Swapping residues in a nanobody against a PqqD family protein

The target is a PqqD family protein from the Bacteroidota/Chlorobiota group, possibly a single domain of it: MMMRQFEVPGYAAVSDTGFVFLGNTGETFNMNELAKEIYEQFKLHKNTDDIFNYVLENYEVDRQTFERDFDDFINRLLSFGLVKEL

The starting binder is this nanobody, numbered sequentially along its chain: QVQLVESGGGLVQPGGSLRLSCAASGFIFLLGSMAWFRQAPGKEREGVSWLGSDYRTTTYVDSVKDRFTISRHNANNTVYLQMNMLKPEDTAIYYCAARDRGRKDDPSGPPTYWGQGTQVTVSS

Folding the sequences together gives this model.
């Protein structure tokens, strides 16, 4: 599996409650707790293997289910400009 | 600004059908679960249908089993409730709800997010 990395743009402001504001467009988003946790890990340049290990260890989910939801999540983040792929 | 928005309610004859939609525009989920609840006049809010965190397992309250179908379209973050063979007792305000998946080490569980509701009236 190819290791993927993402970064959060500098104009994205993230609150402790999962509220996100894009300073460049004025767009706002609200993330659930896990989405916020993973988004913050992108700010620390964690790779997808580290993220998968974290989620599978701490949440009750099988790998196949998480892989699908994570792929959809990443595609949405990319399309909204909330992350850039490195 | 960001909220769950229900639509598709209305007045329908007994035996008719409606399809409710719940749009979570601006809400970005990872491993969240979705559900429909309803509240009839003078009654407590009750769960109607649940979509499990695997996005395949569906559960229904007995009174709607085989008549209602919950589904999700991840690309637009929308959940649907197809309601067939509607009865007067299905009359209620229907609410979309979203709930985070809790961590294994947190027994209190996460909060539930609610929409404003959409009225469904089944009347002859």
């Amino acid at each position: 599996m190819m290791m993927r990395q993402f970064e959060v743009p500098g104009y994205a402001a993230v609150s402790d409650t999962g509220f996100v504001f894009l300073g460049n467009t004025g767009e706002t988003f609200n993330m659930n707790e896990l989405a916020k946790e993973i988004y913050e890990q992108f700010k620390l340049h964690k790779n997808t293997d580290d993220i998968f290990n974290y989620v599978l260890e701490n949440y009750e989910v099988d790998r196949q289910t998480f892989e699908r939801d994570f792929d959809d999540f990443i595609n949405r983040l990319l399309s909204f400009g909330l992350v850039k792929e490195l | 600004q960001v909220q769950l928005v229900e639509s598709g309610g209305g007045l329908v004859q007994p035996g008719g059908s409606l399809r409710l939609s719940c749009a979570a525009s601006g809400f970005i989920f990872l491993l969240g679960s979705m559900a429909w609840f309803r509240q009839a006049p003078g009654k407590e809010r009750e769960g109607v249908s649940w979509l499990g965190s695997d996005y395949r397992t569906t559960t229904y309250v007995d009174s709607v089993k085989d008549r209602f179908t919950i589904s999700r379209h991840n690309a637009n973050n929308t959940v649907y409730l197809q309601m067939n063979m509607l009865k007067p007792e299905d009359t209620a305000i229907y609410y979309c709800a979203a709930r985070d998946r809790g961590r294994k080490d947190d027994p209190s569980g996460p909060p539930t997010y609610w929409g404003q509701g959409t009225q469904v009236t089944v009347s002859s």

Every structure here, and every rise or fall in binding, is a computed estimate rather than a measurement.

1. We swap isoleucine 28 to aspartate and phenylalanine 29 to histidine in the binder's CDR1 loop. Ile28 nestles among the target's Phe29, Met31, Phe73, Leu77 and Phe80, while the binder's Phe29 touches target Asn32. Does the variant gain or lose predicted affinity? It loses affinity, and the starting design remains the running best. No reliable pose emerges. Burying a charge among oily side chains is probably costly, though either swap could be responsible.

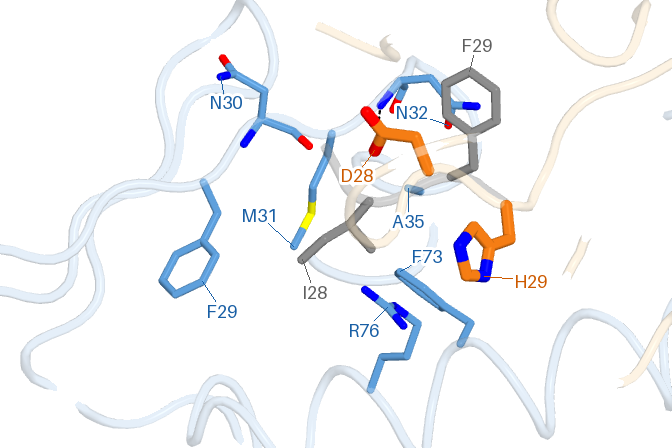
Isoleucine 28 to aspartate and phenylalanine 29 to histidine near target Met31, Asn32 and Phe73, with old side chains gray, new ones orange and target residues blue. Dashes in these pictures mark polar contacts in a single prediction; the discussion ignores those that don't recur across predictions.

2. Next come arginine 56 to glutamate in CDR2, with glycine 102 to phenylalanine and lysine 104 to histidine in CDR3. Arg56 sits near the target's like-charged Arg68, Gly102 grazes its Tyr59, and Lys104 lies along its Glu57 to Glu60. Would this variant bind better or worse than the running best? Worse, by prediction, so we drop it. Its placement is uncertain, and any relief of charge repulsion seems insufficient to offset the other changes.

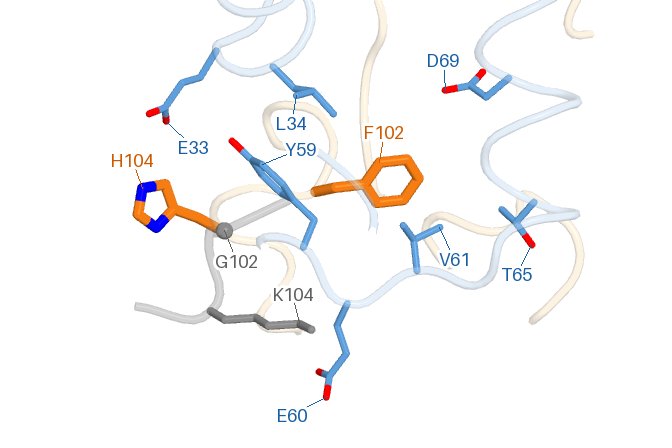
Glycine 102 to phenylalanine and lysine 104 to histidine, laid onto the earlier pose near target Tyr59 and Glu60.

3. Now take leucine 30 to isoleucine, leucine 31 to arginine and serine 53 to isoleucine. Both CDR1 leucines rest against target Leu34, Phe66 and Asp69, while Ser53 in CDR2 brushes target Thr65. Is the variant going to bind worse? Yes, the prediction is worse, and we discard it. The model cannot place it convincingly. Altered branching and a new charge may disturb this largely nonpolar patch.

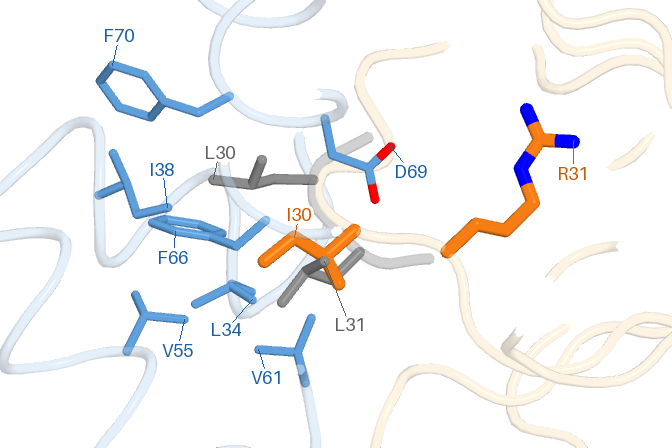
Leucine 30 to isoleucine and leucine 31 to arginine near target Leu34, Phe66 and Asp69.

4. This round combines phenylalanine 29 to leucine, arginine 101 to lysine and lysine 104 to leucine. The binder's Phe29 touches target Asn32, Arg101 meets target Glu60 and Val61, and Lys104 follows the neighboring target loop. Does the variant bind more tightly? Yes, it is predicted to, and it becomes the running best. Leu29 still touches Asn32, Lys101 keeps a hydrogen bond to Glu60's backbone, and Leu104 lies against target Asn58, Tyr59 and Glu60. The framework's Arg72 gains a salt bridge to target Asp72, which may help, but no single swap can take the credit.

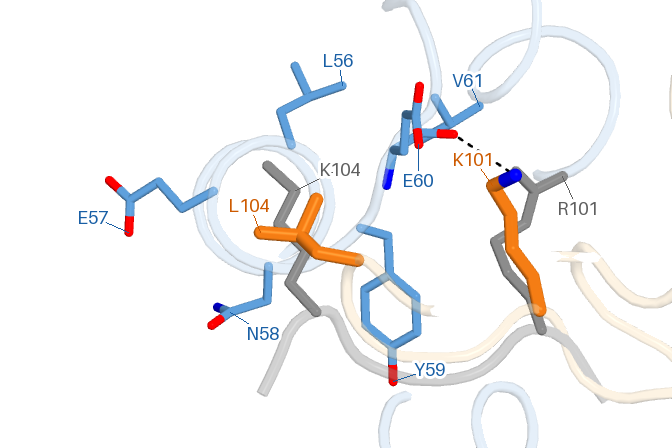
Lysine 104 to leucine and arginine 101 to lysine beside target Asn58, Tyr59 and Glu60.

5. Consider leucine 30 to asparagine, aspartate 100 to glutamate and glycine 109 to serine. Leu30 sits among target Leu34, Ala35, Ile38, Phe66 and Phe73. In CDR3, Asp100 hydrogen-bonds to target Asn32, and Gly109 makes no lasting contact. Do these swaps impair binding? No, they improve predicted binding, and all carry forward. The binder shifts, giving up backbone bonds to target Asn30. Its own new Asn30 hydrogen-bonds to target Asp69, Asp72 and Arg76, Leu29 moves against Leu34 and Ala35, and Glu100 rests on Asn32. The likely benefit is a division of labor, with asparagine serving the charged side of a helix and Leu29 covering the oily patch.

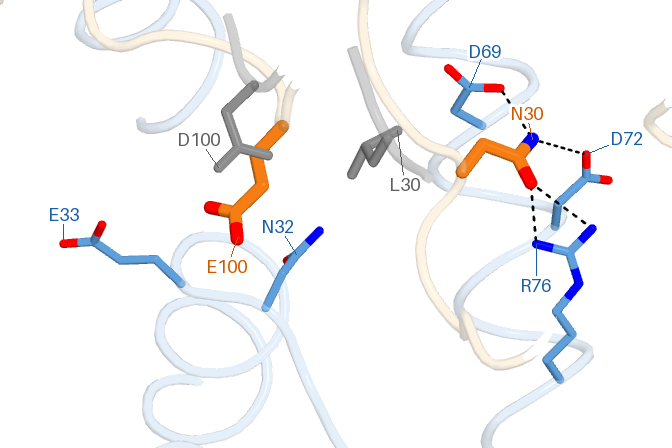
Leucine 30 to asparagine and aspartate 100 to glutamate near target Asn32, Asp69, Asp72 and Arg76, with the old binder laid onto the new pose.

6. Here the only swap is serine 33 to alanine, at a CDR1 position with no steady target contact. Should we expect a gain of binding? No, the model predicts a large loss, so serine stays. Ala33 makes no contact either, yet the binder moves and Ile28 leaves target Phe29, Met31 and Phe73. Perhaps the serine hydroxyl supports the loop's shape.

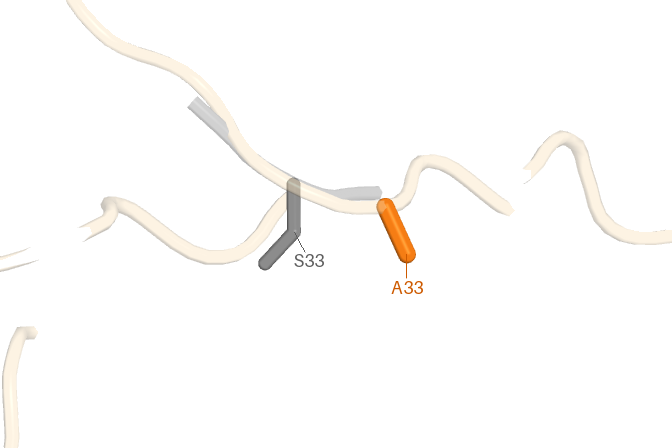
Serine 33 to alanine, with no target residue close enough to draw.

7. We try leucine 29 to glutamine and arginine 56 to glutamine. Leu29 now covers target Leu34, Ala35 and Phe73, and Arg56 forms a salt bridge with target Asp62. Is predicted affinity gained or lost? Much is lost, and the running best stands. No dependable pose appears. A polar amide plausibly suits Leu29's oily site poorly, although the second swap clouds the verdict.

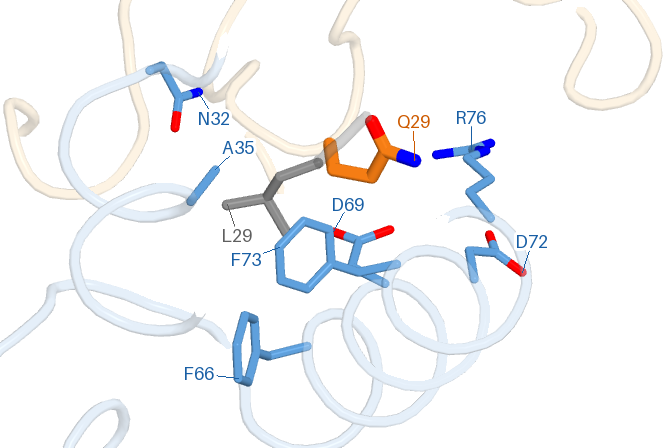
Leucine 29 to glutamine, laid onto the earlier pose near target Ala35 and Phe73.

8. Take isoleucine 28 to valine, aspartate 54 to serine and tyrosine 113 to phenylalanine. Ile28 fills its hydrophobic site, Asp54 in CDR2 meets target Asp62 and Thr65, and Tyr113 in CDR3 has no steady partner. Would the variant bind better or worse? Far worse, the model says, and we set it aside. Its pose is unresolved. Valine could leave a gap, but three swaps together cannot establish that.

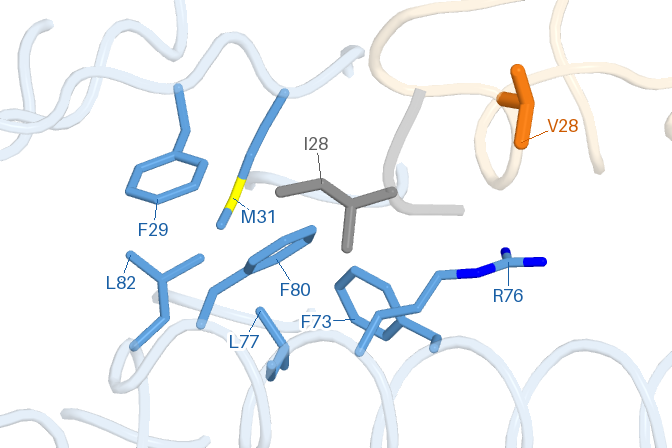
Isoleucine 28 to valine, laid onto the earlier pose near target Met31, Phe73 and Leu77.

9. Now we have isoleucine 28 to phenylalanine, lysine 101 to tyrosine and leucine 104 to lysine. Ile28 touches target Phe29, Met31, Phe73 and Leu77. Lys101 crosses target Leu34, Val61 and Phe66 to pair with Asp69, and Leu104 lines target Asn58 to Glu60. Is this variant going to bind worse? Yes, as modelled, so it is not kept. Tyr101 trades the salt bridge for a hydrogen bond, and Lys104 adds contacts. But the binder shifts, Phe28 touches only target Asn30, and the binder's Asn30 loses its bonds to Asp72 and Arg76. The ring may be too bulky for isoleucine's site.

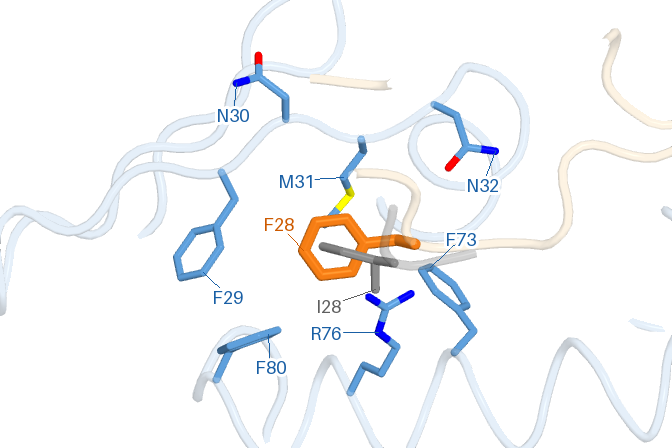
Isoleucine 28 to phenylalanine near target Phe29, Asn30, Met31 and Phe73.

10. The next swap is leucine 31 to proline. In the present pose, Leu31 has no lasting contact with the target. Does the variant bind more tightly? No, predicted binding is far weaker, and leucine stays. There is no trustworthy pose. Proline restricts the backbone and removes a hydrogen-bond donor, so it may distort CDR1.

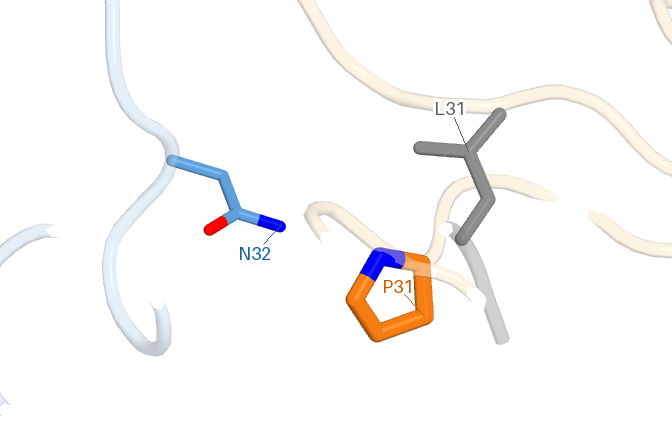
Leucine 31 to proline near target Asn32.

11. We pair arginine 56 to tyrosine with proline 110 to glutamate. Arg56 has its salt bridge to target Asp62, while Pro110 in CDR3 has no steady partner. Does the pair impair binding? No, computed binding improves, giving a new running best. Neither new residue holds on to the target, so the contacts do not explain the gain. The salt bridge appears dispensable.

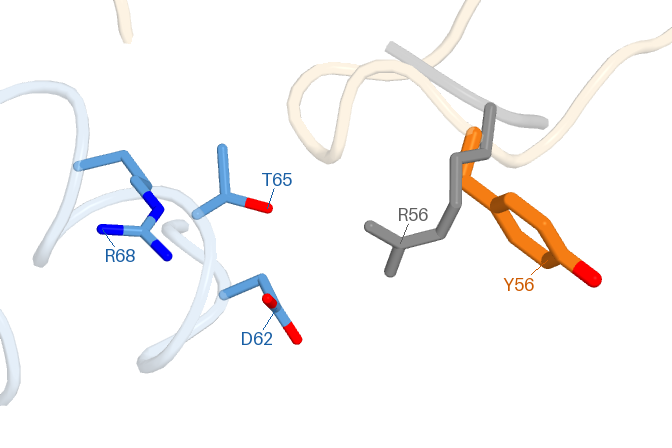
Arginine 56 to tyrosine near target Asp62, Thr65 and Arg68.

12. Consider isoleucine 28 to serine and leucine 29 to asparagine. Between them, the old side chains cover target Met31, Leu34, Ala35, Phe73 and Leu77. Is this a gain-of-binding variant? No, it is expected to lose heavily, and we drop it. The model finds no convincing placement, probably because small polar groups cannot replace that hydrophobic cover.

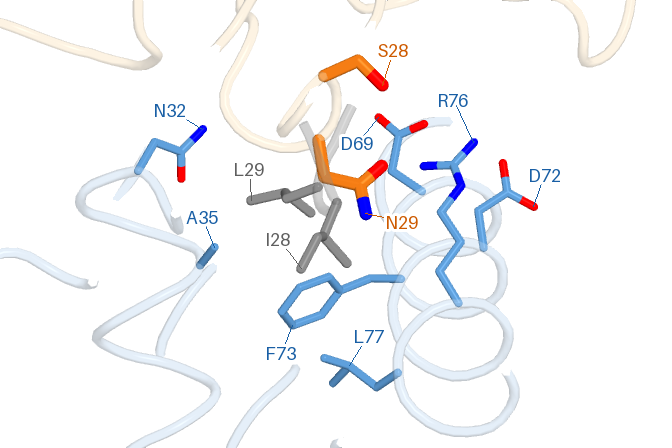
Isoleucine 28 to serine and leucine 29 to asparagine, laid onto the earlier pose near target Ala35, Phe73 and Leu77.

13. This round joins aspartate 54 to serine with leucine 104 to lysine. Asp54 touches target Asp62 and bonds through its backbone to Thr65, while Leu104 has a backbone bond to target Asn58. Does predicted affinity rise or fall? It falls sharply, leaving the running best in place. Both swaps have appeared in losing combinations, and without a reliable pose we cannot divide the blame.

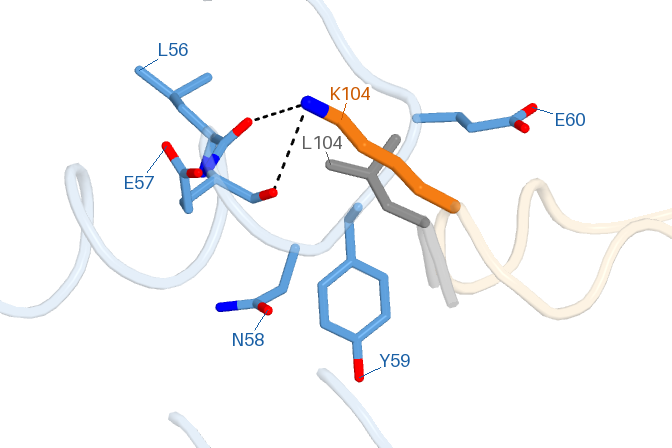
Leucine 104 to lysine beside target Glu57, Asn58, Tyr59 and Glu60.

14. Take isoleucine 28 to threonine alone, in the site lined by target Phe29, Met31, Phe73 and Leu77. Would it bind better or worse? Far worse, by prediction, so isoleucine remains. No firm pose is found. Threonine keeps the branching but is shorter and polar, suggesting that branching alone does not satisfy this site.

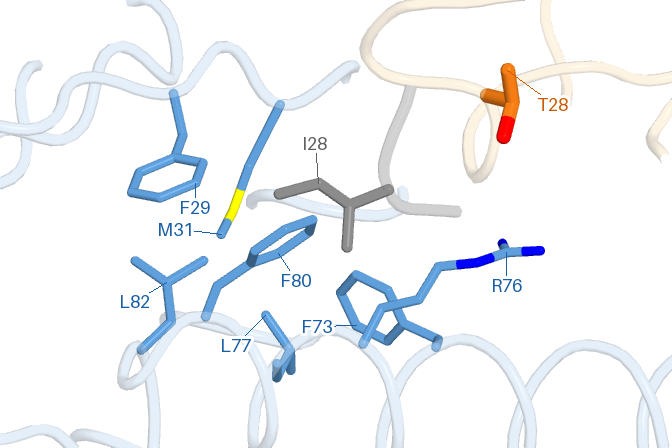
Isoleucine 28 to threonine, laid onto the earlier pose near target Phe29, Met31, Phe73 and Leu77.

15. Next are asparagine 30 to leucine, arginine 103 to leucine and leucine 104 to lysine. The binder's Asn30 bonds to target Asp69, Asp72 and Arg76. Arg103 pairs with target Glu37 and touches Tyr59, as does Leu104. Is the variant going to bind worse? Yes, much worse in the model, and it is discarded. Its position is uncertain. Leucine side chains can supply neither the hydrogen bonds nor the salt bridge, which may account for the loss.

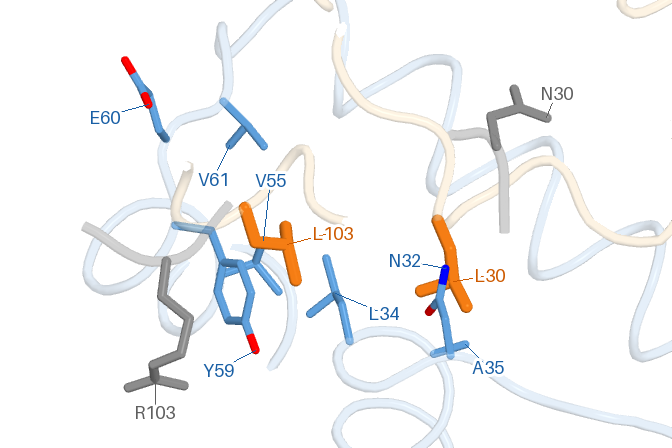
Arginine 103 to leucine and asparagine 30 to leucine, laid onto the earlier pose near target Leu34 and Tyr59.

16. Now aspartate 54 to serine comes alone, beside target Asp62 and Thr65. Does the variant bind more tightly? No, it is predicted to bind far more weakly, so aspartate stays. No credible pose results, and this swap alone could account for rounds 8 and 13. The contacts offer little explanation, since serine could keep the backbone bond. Aspartate may help shape CDR2.

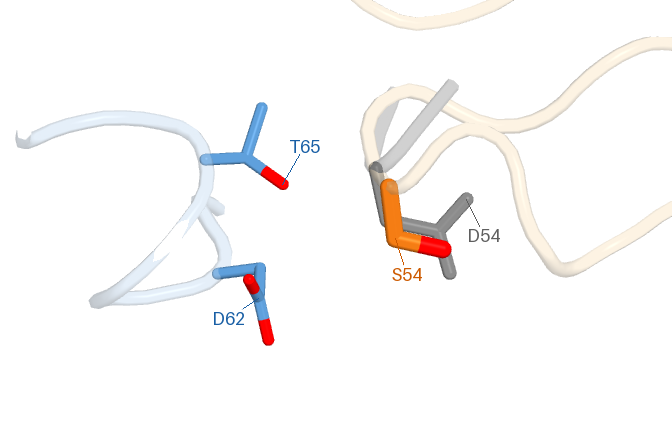
Aspartate 54 to serine, laid onto the earlier pose near target Asp62 and Thr65.

17. We swap leucine 29 to serine, where the binder meets target Leu34, Ala35 and Phe73. Does that impair binding? Yes, predicted binding suffers badly, and we keep leucine. The binder has no settled pose. Together with rounds 7 and 12, this suggests the site needs a sizeable nonpolar side chain.

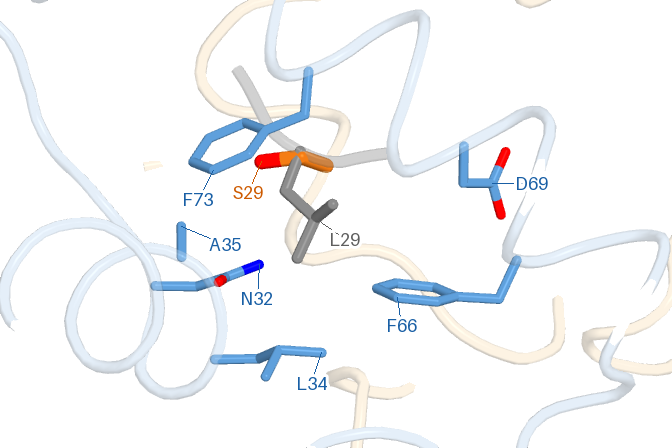
Leucine 29 to serine, laid onto the earlier pose near target Leu34, Ala35 and Phe73.

18. Consider glycine 102 to lysine. Gly102 shares a backbone hydrogen bond with target Glu60. Should this count as a gain-of-binding variant? Yes, it gains predicted binding and becomes the running best. Lys102 keeps the bond and also lies against Glu60, although Arg103 loses a hydrogen bond to target Tyr59. Added contact and positive charge beside an acidic loop probably help, though no new salt bridge appears.

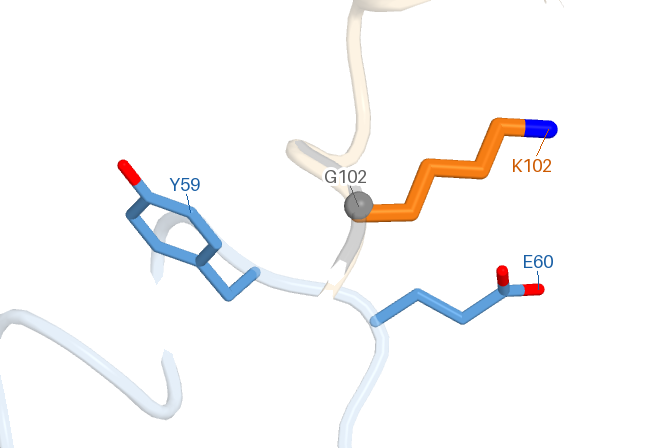
Glycine 102 to lysine beside target Tyr59 and Glu60.

The best design overall carries the swaps from rounds 4, 5, 11 and 18. It has a confidently modelled interface and is predicted to bind far better than the start: QVQLVESGGGLVQPGGSLRLSCAASGFILNLGSMAWFRQAPGKEREGVSWLGSDYYTTTYVDSVKDRFTISRHNANNTVYLQMNMLKPEDTAIYYCAAREKKRLDDPSSEPTYWGQGTQVTVSS

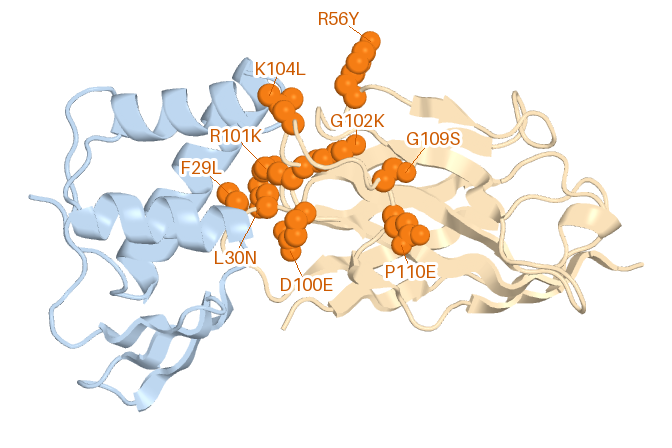
The final complex, with the target pale blue, the binder pale orange and side chains that differ from the start as orange spheres.

So what does this target want? The predictions favor a hydrophobic anchor in CDR1, with the binder's Ile28 against target Phe29, Met31, Phe73 and Leu77, and its Leu29 against Leu34, Ala35 and Phe73. Beside them, they favor asparagine at binder position 30, bonding to target Asp69, Asp72 and Arg76.

In CDR3, the favored arrangement sets long, positive side chains against acidic partners: Lys101 with target Asp69, Lys102 along Glu60, and Arg103 with Glu37. The binder's Glu100 bonds to target Asn32, and its Leu104 lines Asn58 to Glu60. In CDR2, Asp54 and Tyr55 meet target Thr65, with Tyr55 also bonding to Asp69. Several of these choices were tested only in combination, and Tyr55 was never varied.

The predictions argue against small or polar replacements at binder positions 28 and 29 and, less firmly, an aromatic ring at 28. They also disfavor proline at 31, alanine at 33 and serine at 54, where the modelled losses are large even though the original side chains do little directly at the interface.